# An antibody Fv interface with a clostridial DUF6514 protein

The target was a DUF6514 family protein from Clostridium, possibly a single domain of it. Its site combined a stretch of strand with a helical surface bearing both acidic and hydrophobic side chains.

Target sequence: MLVVESLKRNFYDENSQKEYFYRLTVKNYEDEDFYGIEIERHDFEKNNLVNIEREYMDYVETDRTKALELLEMVWENQVSPIHLIDILGAYSDNTIERYSLNKELFCV

Starting Fv, heavy and light variable domains: VH: EVQLQESGPGLAKPSQTLSLTCSVTGSSVDSFKWNWIRKFPGNKLEYMGYIDHDGSTDYNPSLKSQISITRDTSKNHYYLQLNSVTTEDTATYYCARASLAYRNLEVWGTGTTVTVSS VL: DIVLTQSPASLPVSLGQRATISCRASKSLSDDGHNWLHWYQQKPGQPPKPLIYLASRLESGVPARFSGSGSGTDFTLNIHPVEEEDAATYYCQHSVSDPWTFGGGTKLEIK

A model of the two together, with the target as the first chain:
Amino acid sequence: MLVVESLKRNFYDENSQKEYFYRLTVKNYEDEDFYGIEIERHDFEKNNLVNIEREYMDYVETDRTKALELLEMVWENQVSPIHLIDILGAYSDNTIERYSLNKELFCV
Amino acid sequence: EVQLQESGPGLAKPSQTLSLTCSVTGSSVDSFKWNWIRKFPGNKLEYMGYIDHDGSTDYNPSLKSQISITRDTSKNHYYLQLNSVTTEDTATYYCARASLAYRNLEVWGTGTTVTVSS
Amino acid sequence: DIVLTQSPASLPVSLGQRATISCRASKSLSDDGHNWLHWYQQKPGQPPKPLIYLASRLESGVPARFSGSGSGTDFTLNIHPVEEEDAATYYCQHSVSDPWTFGGGTKLEIK
């Protein structure tokens, strides 16, 4: 699994700071590239790291442009790692289903 | 709201090095691709190059012996340096952020004009 | 480098009529199922404004009287009906490969 793009967003309030890292990943499976998304959040209190949340979803898209649209969407909306699966789970399911159908049609 | 603003000397002499600054607010220069474009007096646009989120650069081959693009992430600025300028480098210089998904130049600065003359 | 040839260089048009601007590429701009051709509008004293991306997708806030079409090497920007505020120079730009290049521009003038 390789990180191919990364976006960063910071959030501050009076006594806390959060740093968000949004990463586009790629893995090759049976000569096809599958894109995934990883979200990592670092929580600071008074400049001390107090928590890290991290989540990822593989097989979100096979089209790079659509995968980058999703990366920018999660970055723009400051999507938390804890919500990643709820937001992107259907994309992963649809991508796996499309790959299986396409493989069957082209393996003839 | 993302905003970009160029600043530069306004006037340069032939053979000098031209240095321009793009000041960025509302977005971090350690995300996205950050570009330089110039418009010549005849209204022709030329894409000059970019600096990527990781500090790597890519330049228009016609400029690669003259151009350097750098950044200062602590100031949230990025820079254009153009060596050995001639009167043909007289232009309005723009900084711009490109869309990752679409590769179009989605946010532009207001531009700064540089005249190269003896 | 991919050369983008815009025509016409100057386009006088009456209010309410259709303006049609052509951009032709020396090499196909199609890759990965997309046409990597974008349109910008520039008025005097202003930076270029994004108008259309990926040949046919309208940027947010751009009026529906603007439309883009084409694929491969031949692309068109249409403005219908032309309004007084549309007087500007229009540029096409490709991003299919390095280096990115611009067309020579088309100046739209209201008669």

All structures and effects described here were predicted, and none was measured. Residues were numbered sequentially along each chain, not by an antibody convention. Each round mutated the best design so far, termed the baseline.

In the starting model, CDR-H1 lay against the strand spanning target E5 to N10 and also reached target W75. CDR-H3 faced the helical surface from target R64 to W75, while the light chain met target T65 and E69.

## CDR-L1 and the strand-facing CDR-H1

In round 1, when light H34Y was introduced, the predicted verdict for binding was improvement. The CDR-L1 histidine had rested against target T65. Tyrosine kept that contact and also lay against the target loop residue D63, forming a hydrogen bond with it. The longer side chain probably brought a donor within reach of this acidic residue. The mutation was carried forward.

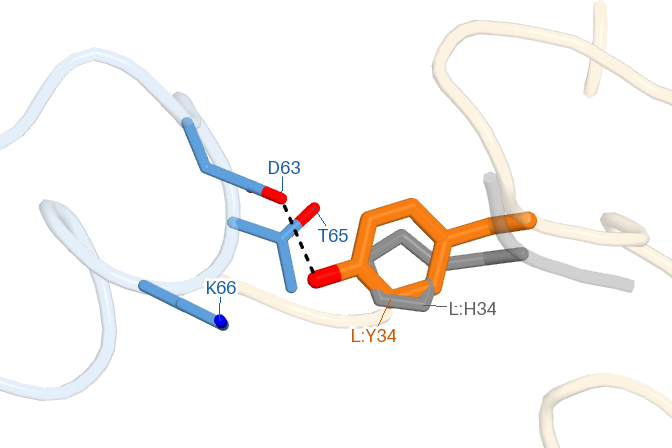
Light H34Y is shown near target D63, T65 and K66, with the old side chain gray, the new one orange and target residues blue. The close-ups each come from a single predicted structure, whose polar contacts are dashed; only those that persist from model to model count as bonds in the text.

In round 2, the predicted effect of heavy K33P was a large reduction in target engagement. The lysine had formed a salt bridge with target E5, whereas the variant could not be placed reliably on the target. Besides removing the charge, proline restricts the backbone and lacks an amide hydrogen, so it may have distorted CDR-H1. The baseline was kept.

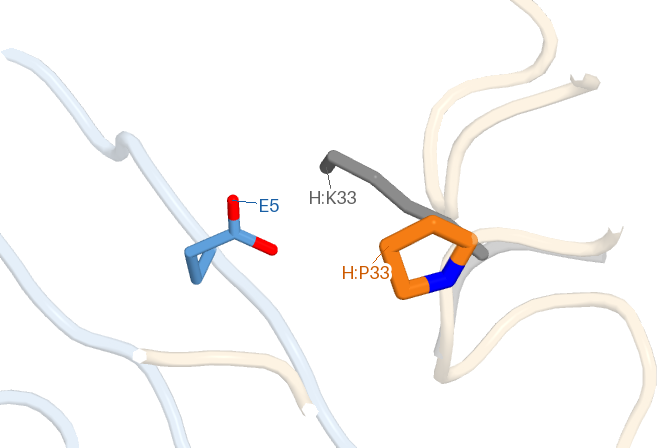
Heavy K33P is overlaid on the earlier design's pose beside target E5.

Round 3 set heavy S31F with heavy Y102D against the baseline, and the predicted binding advantage lay heavily with the baseline. Heavy S31 had contacted target L7 and hydrogen-bonded to the backbone of target K8, while heavy Y102 in CDR-H3 had contacted target T65 and hydrogen-bonded to target E69. The variant gave no dependable complex. Phenylalanine may have crowded the strand, and aspartate may have been repelled by target E69, but the effects were not separated.

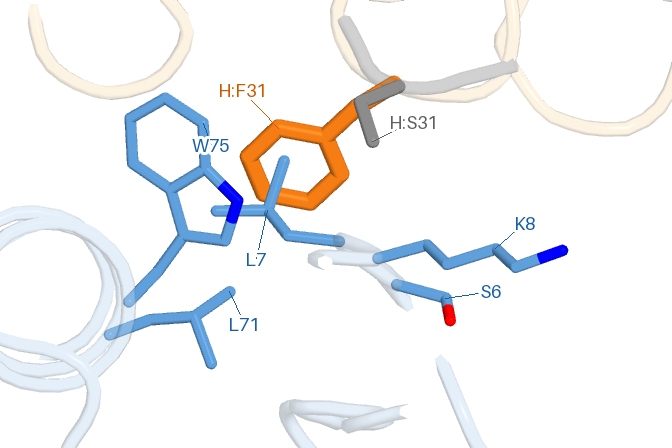
Heavy S31F is overlaid on the earlier design's pose with target S6, L7, K8, L71 and W75.

In round 4, heavy S28E with light S95G was checked in silico and looked like an upgrade. Neither serine had made a lasting target contact. The longer glutamate reached from CDR-H1 to hydrogen-bond with target N10, while light G95 in CDR-L3 remained unengaged. Elsewhere, heavy L100 gained contacts with target L71 and E72. Neither mutation could be credited alone, and both entered the baseline.

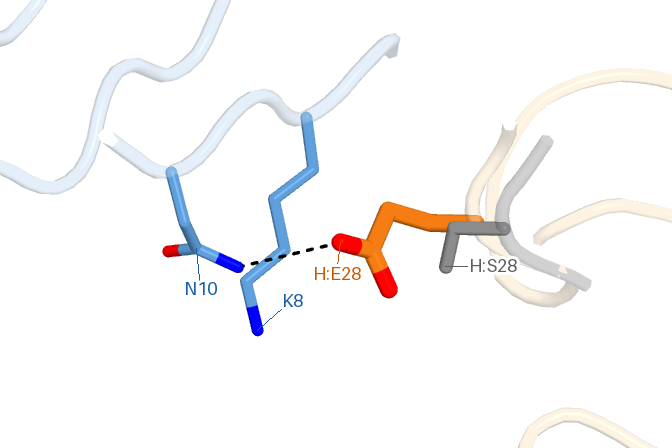
Heavy S28E is shown with target K8 and N10.

With heavy F32A and heavy K33Y in round 5, predicted binding came out weaker than for the baseline. Heavy F32 had spanned target L7 and W75, and alanine retained only the latter. Heavy K33 no longer held a steady contact in this baseline, whereas tyrosine hydrogen-bonded to target E5. Surrounding contacts shifted: among other changes, heavy R97 gained target W75, but heavy S31, L100 and Y102 lost their packing against target L7, L71 and T65, respectively. Poorer coverage of the hydrophobic surface may have outweighed the gains, and the pair was dropped.

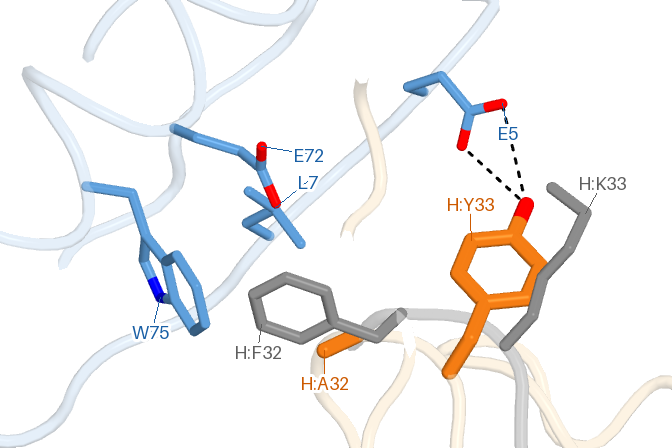
Heavy F32A and K33Y are shown with target E5, L7, E72 and W75.

## The helical surface and the interface rim

In round 6, heavy A101G yielded an Fv predicted to grip the target far less firmly than the baseline. The CDR-H3 alanine had sat against target L68, and without its methyl group no well-defined binding mode emerged. Glycine probably both removed a close hydrophobic contact and loosened the loop. Alanine was retained.

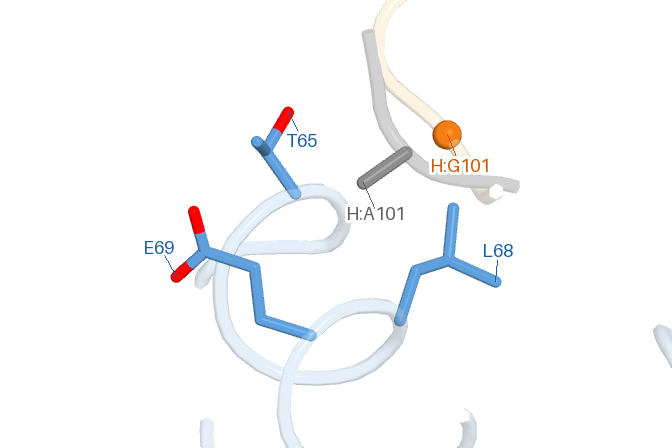
Heavy A101G is overlaid on the earlier design's pose with target T65, L68 and E69.

When heavy E28S and light Y34E were introduced in round 7, the computed verdict for binding was impairment. Reversion to serine removed the hydrogen bond to target N10, and the light-chain glutamate held neither target D63 nor T65. A carboxylate would be a poor partner for target D63, although the losses on either side of the site could have contributed. Neither mutation was kept.

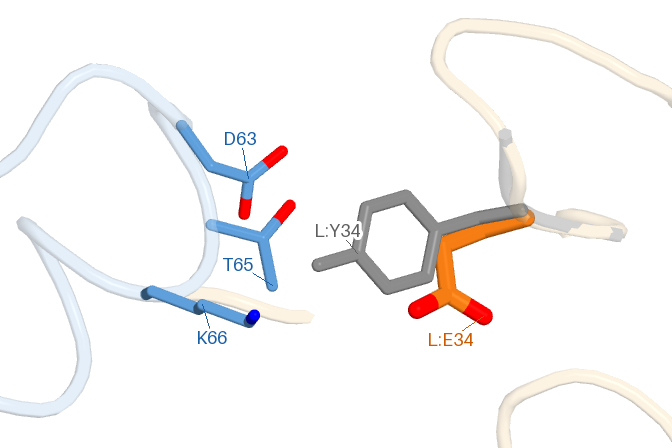
Light Y34E is shown with target D63, T65 and K66.

In round 8, heavy H53Y with light Y34N left predicted target engagement comparable to the baseline. Heavy H53 in CDR-H2 had only grazed target E5 and S6, whereas tyrosine lay along target V4, E5 and S6. The shorter light N34 lost target D63 and merely brushed target T65. A gain along the strand may have offset the light-chain loss. The baseline was unchanged.

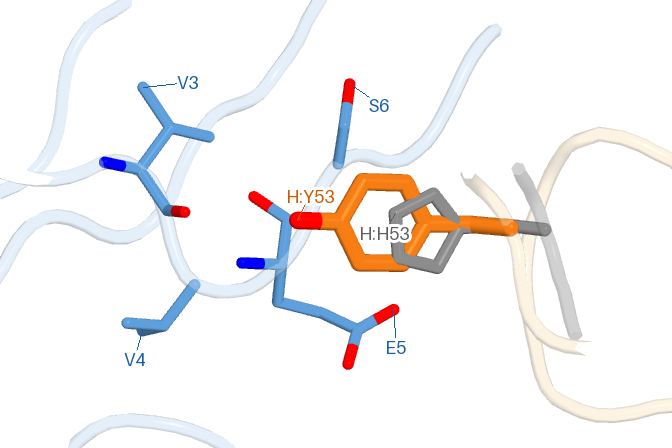
Heavy H53Y is shown with target V3, V4, E5 and S6.

Round 9 compared heavy E28H with the baseline, and predicted binding was a tie. Histidine exchanged the hydrogen bond to target N10 for packing against target K8. This suggested that the hydrogen bond was replaceable and that the position did not require a negative charge. Glutamate stayed in the baseline.

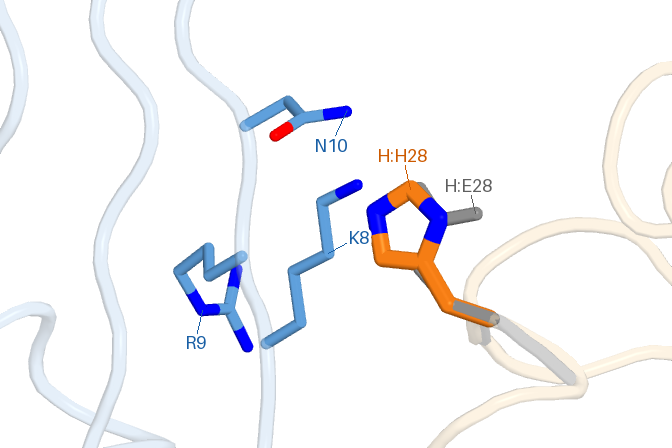
Heavy E28H is shown with target K8, R9 and N10.

Checked in silico in round 10, heavy A101H with light W36S looked like a severe downgrade. Heavy A101 had contacted target L68, and the framework residue light W36 had skimmed target T65. The variant's position on the target was unresolved. Histidine may have been too large for the space against the helix, or loss of the tryptophan may have left neighbouring loops unsupported. Both mutations were discarded.

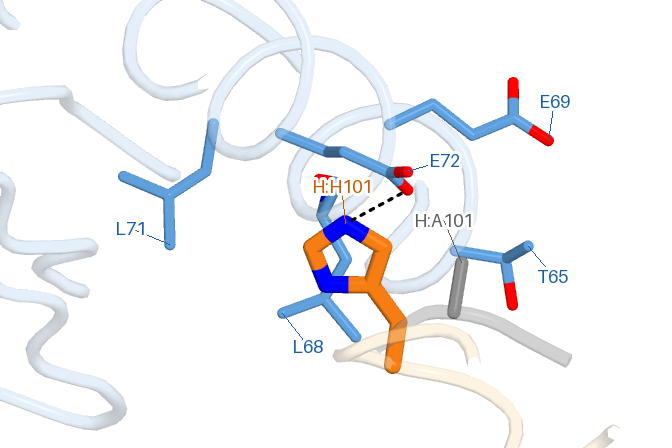
Heavy A101H is shown with target T65, L68, E69, L71 and E72.

With heavy S31T and heavy A101V in round 11, modelled binding came out weaker than for the baseline. Threonine still touched target L7 but lost the hydrogen bond to the backbone of target K8. Valine reached target T65 and E69 as well as L68, yet heavy L100 lost target L71 and heavy Y102 lost target T65. One or both branched side chains may have disturbed a close fit, so that wider local contact came at a cost nearby. The baseline stood.

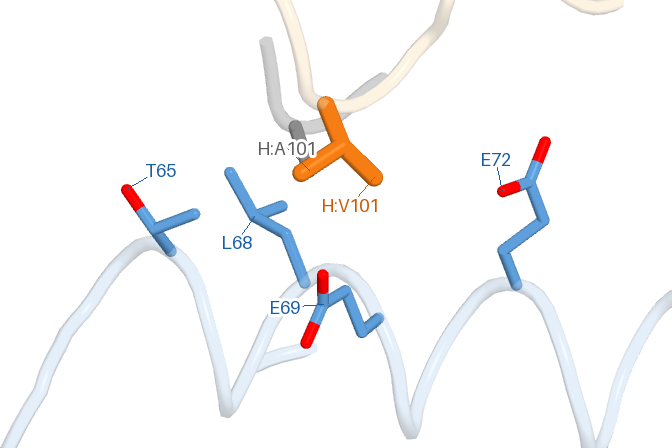
Heavy A101V is shown with target T65, L68, E69 and E72.

In round 12, heavy E28Y with heavy R97S yielded an Fv expected to hold the target less firmly. Tyrosine gave up the hydrogen bond to target N10 and made only glancing contact with target N10 and Y12. Serine removed the marginal contacts of heavy R97 with target E72 and W75. Heavy H53 settled against target S6, while heavy R103 approached the similarly charged target R64. Because the bond to target N10 had been dispensable in round 9, loss of the CDR-H3 arginine was a plausible but unproven cause. The pair was not retained.

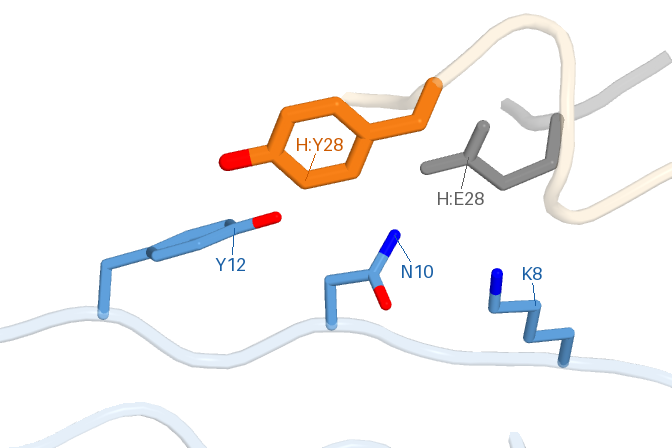
Heavy E28Y is shown with target K8, N10 and Y12.

## CDR-H2, the CDR-H3 tip and light-chain aromatics

When heavy D52F and heavy L100E were introduced in round 13, the predicted verdict for binding was severe impairment. Heavy D52 had no persistent target contact, but heavy L100 had nestled between strand and helix, among target E5, L7, L68, L71 and E72. No reliable complex was obtained. Glutamate would probably be ill suited to a surface of leucines and acids, though the phenylalanine may also have disturbed CDR-H2. The baseline was kept.

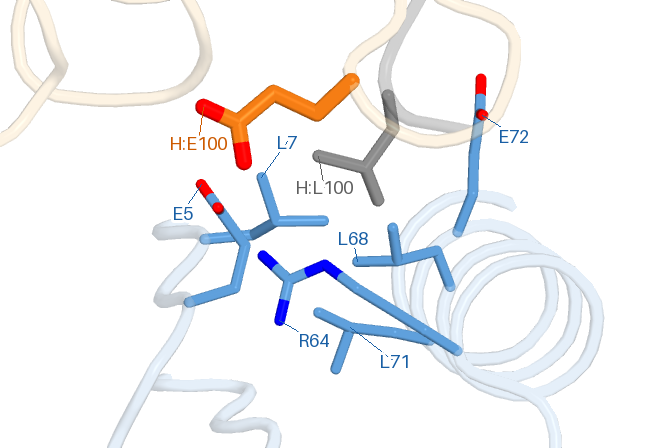
Heavy L100E is overlaid on the earlier design's pose with target E5, L7, R64, L68, L71 and E72.

In round 14, the computed effect of heavy H53Y with light W36F was a large reduction in target engagement. The original residues had only skirted the target, heavy H53 at target E5 and S6 and light W36 at target T65, so direct contacts did not explain why the variant lacked a settled orientation. Heavy H53Y had been tolerated with a different partner mutation in round 8, which pointed tentatively to a structural role for the tryptophan. Neither mutation was adopted.

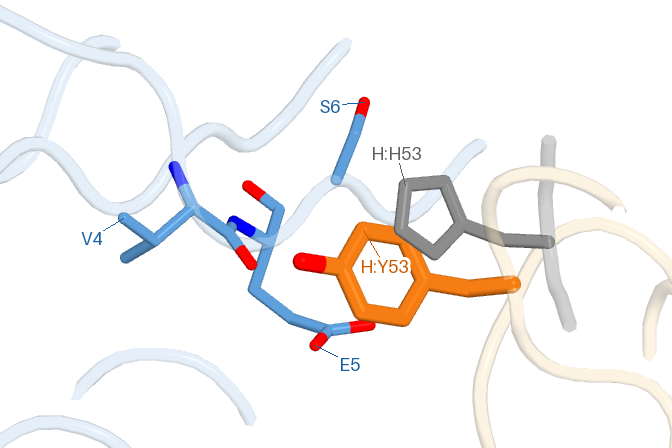
Heavy H53Y is overlaid on the earlier design's pose with target V4, E5 and S6.

Round 15 set heavy Y102F with light Y34F against the baseline, which held a large advantage in predicted binding. Heavy F102 still lay against target T65 and E69, and light F34 against target T65. However, the hydrogen bonds to target E69 and D63 disappeared, as did the packing against target D63 and the salt bridge from light R57 to target E69. Since only hydroxyl groups had been removed, hydrogen bonding at one or both positions appeared important. The variant was set aside.

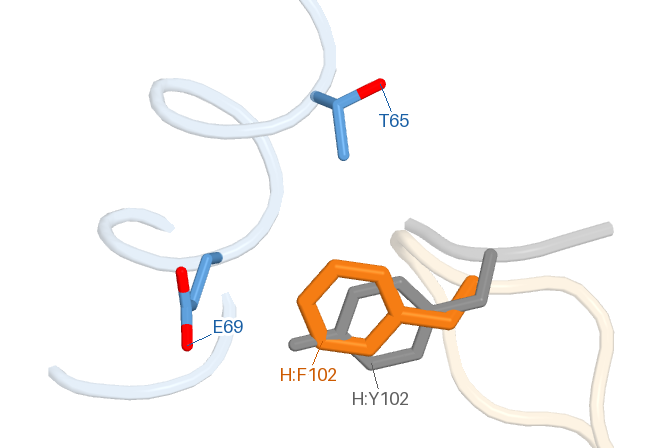
Heavy Y102F is shown with target T65 and E69.

In round 16, heavy L100S with heavy Y102N was checked in silico and looked like a major downgrade. The leucine had filled the space between strand and helix, and the tyrosine had engaged target T65 and E69. With these smaller polar residues, the Fv could not be positioned with any certainty. Serine probably offered too little nonpolar surface, and asparagine may have been too short to reach target E69, but neither was tested alone. The baseline remained.

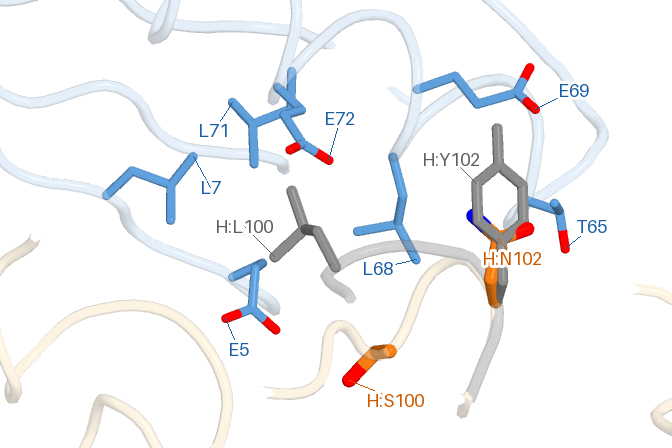
Heavy L100S and Y102N are overlaid on the earlier design's pose with target E5, L7, T65, L68, E69, L71 and E72.

With heavy H53G and heavy Y102H in round 17, predicted binding came out stronger than for the baseline. Glycine gave up the faint contacts with target E5 and S6. Heavy H102 lost target T65 but preserved both packing and hydrogen bonding with target E69. Heavy L100 ceased to pack against target L68, L71 and E72, while heavy S99 and the backbones of heavy L100 and A101 formed hydrogen bonds with target E72. CDR-H3 thus appeared to have resettled around that carboxylate, a shift that either mutation could have permitted. Both were carried forward.

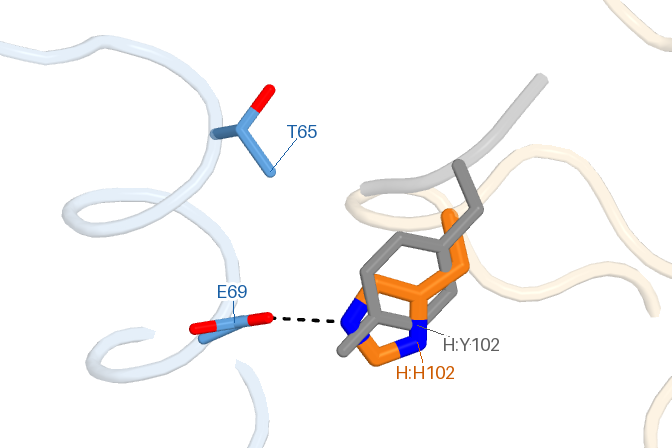
Heavy Y102H is shown with target T65 and E69.

## The interface as a whole

The design from round 17 was the best overall. It carried heavy S28E, H53G and Y102H together with light H34Y and S95G, had a confidently modelled interface, and was predicted to bind far better than the starting Fv.

Final sequence: VH: EVQLQESGPGLAKPSQTLSLTCSVTGSEVDSFKWNWIRKFPGNKLEYMGYIDGDGSTDYNPSLKSQISITRDTSKNHYYLQLNSVTTEDTATYYCARASLAHRNLEVWGTGTTVTVSS VL: DIVLTQSPASLPVSLGQRATISCRASKSLSDDGYNWLHWYQQKPGQPPKPLIYLASRLESGVPARFSGSGSGTDFTLNIHPVEEEDAATYYCQHGVSDPWTFGGGTKLEIK

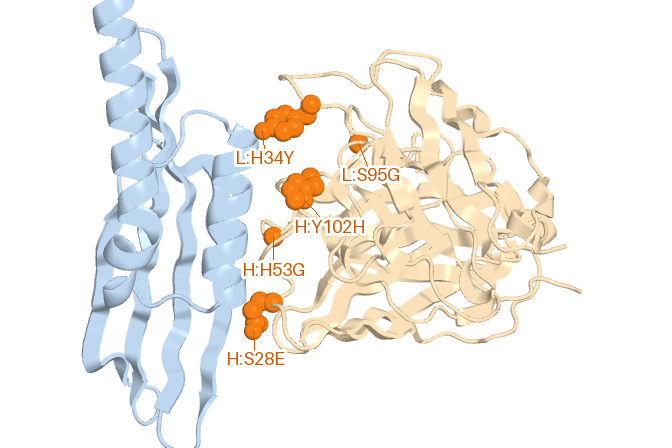
The whole final complex is shown with the target pale blue, the binder pale orange and the side chains that differ from the start as orange spheres.

The predictions favored hydrogen-bond donors facing the target's acidic residues. Tyrosine at light 34 served target D63, histidine or tyrosine at heavy 102 served target E69 alongside the light R57 salt bridge, and heavy S99 and the adjoining backbone served target E72. Hydrophobic contact came from an aromatic ring at heavy 32 across target L7 and W75, supported at target W75 by heavy S27 and R97, and from alanine at heavy 101 against target L68. Along the strand, the models favored a small serine at heavy 31 bonded to the backbone of target K8, whose side chain paired with heavy D30. Heavy 28 accepted either glutamate or histidine, and heavy 53 needed no side-chain contact.

The predictions disfavored proline at heavy 33 and glycine at heavy 101. On the less direct evidence of paired mutations, they also argued against enlarging heavy S31 or A101, shrinking heavy F32 or R97, making heavy L100 polar, and replacing light W36. At light 34 and heavy 102, they disfavored acids and rings unable to donate a hydrogen bond. Like charges remained close between heavy R103 and target R64 and between heavy E106 and target E72, and the effect of relieving them was not tested.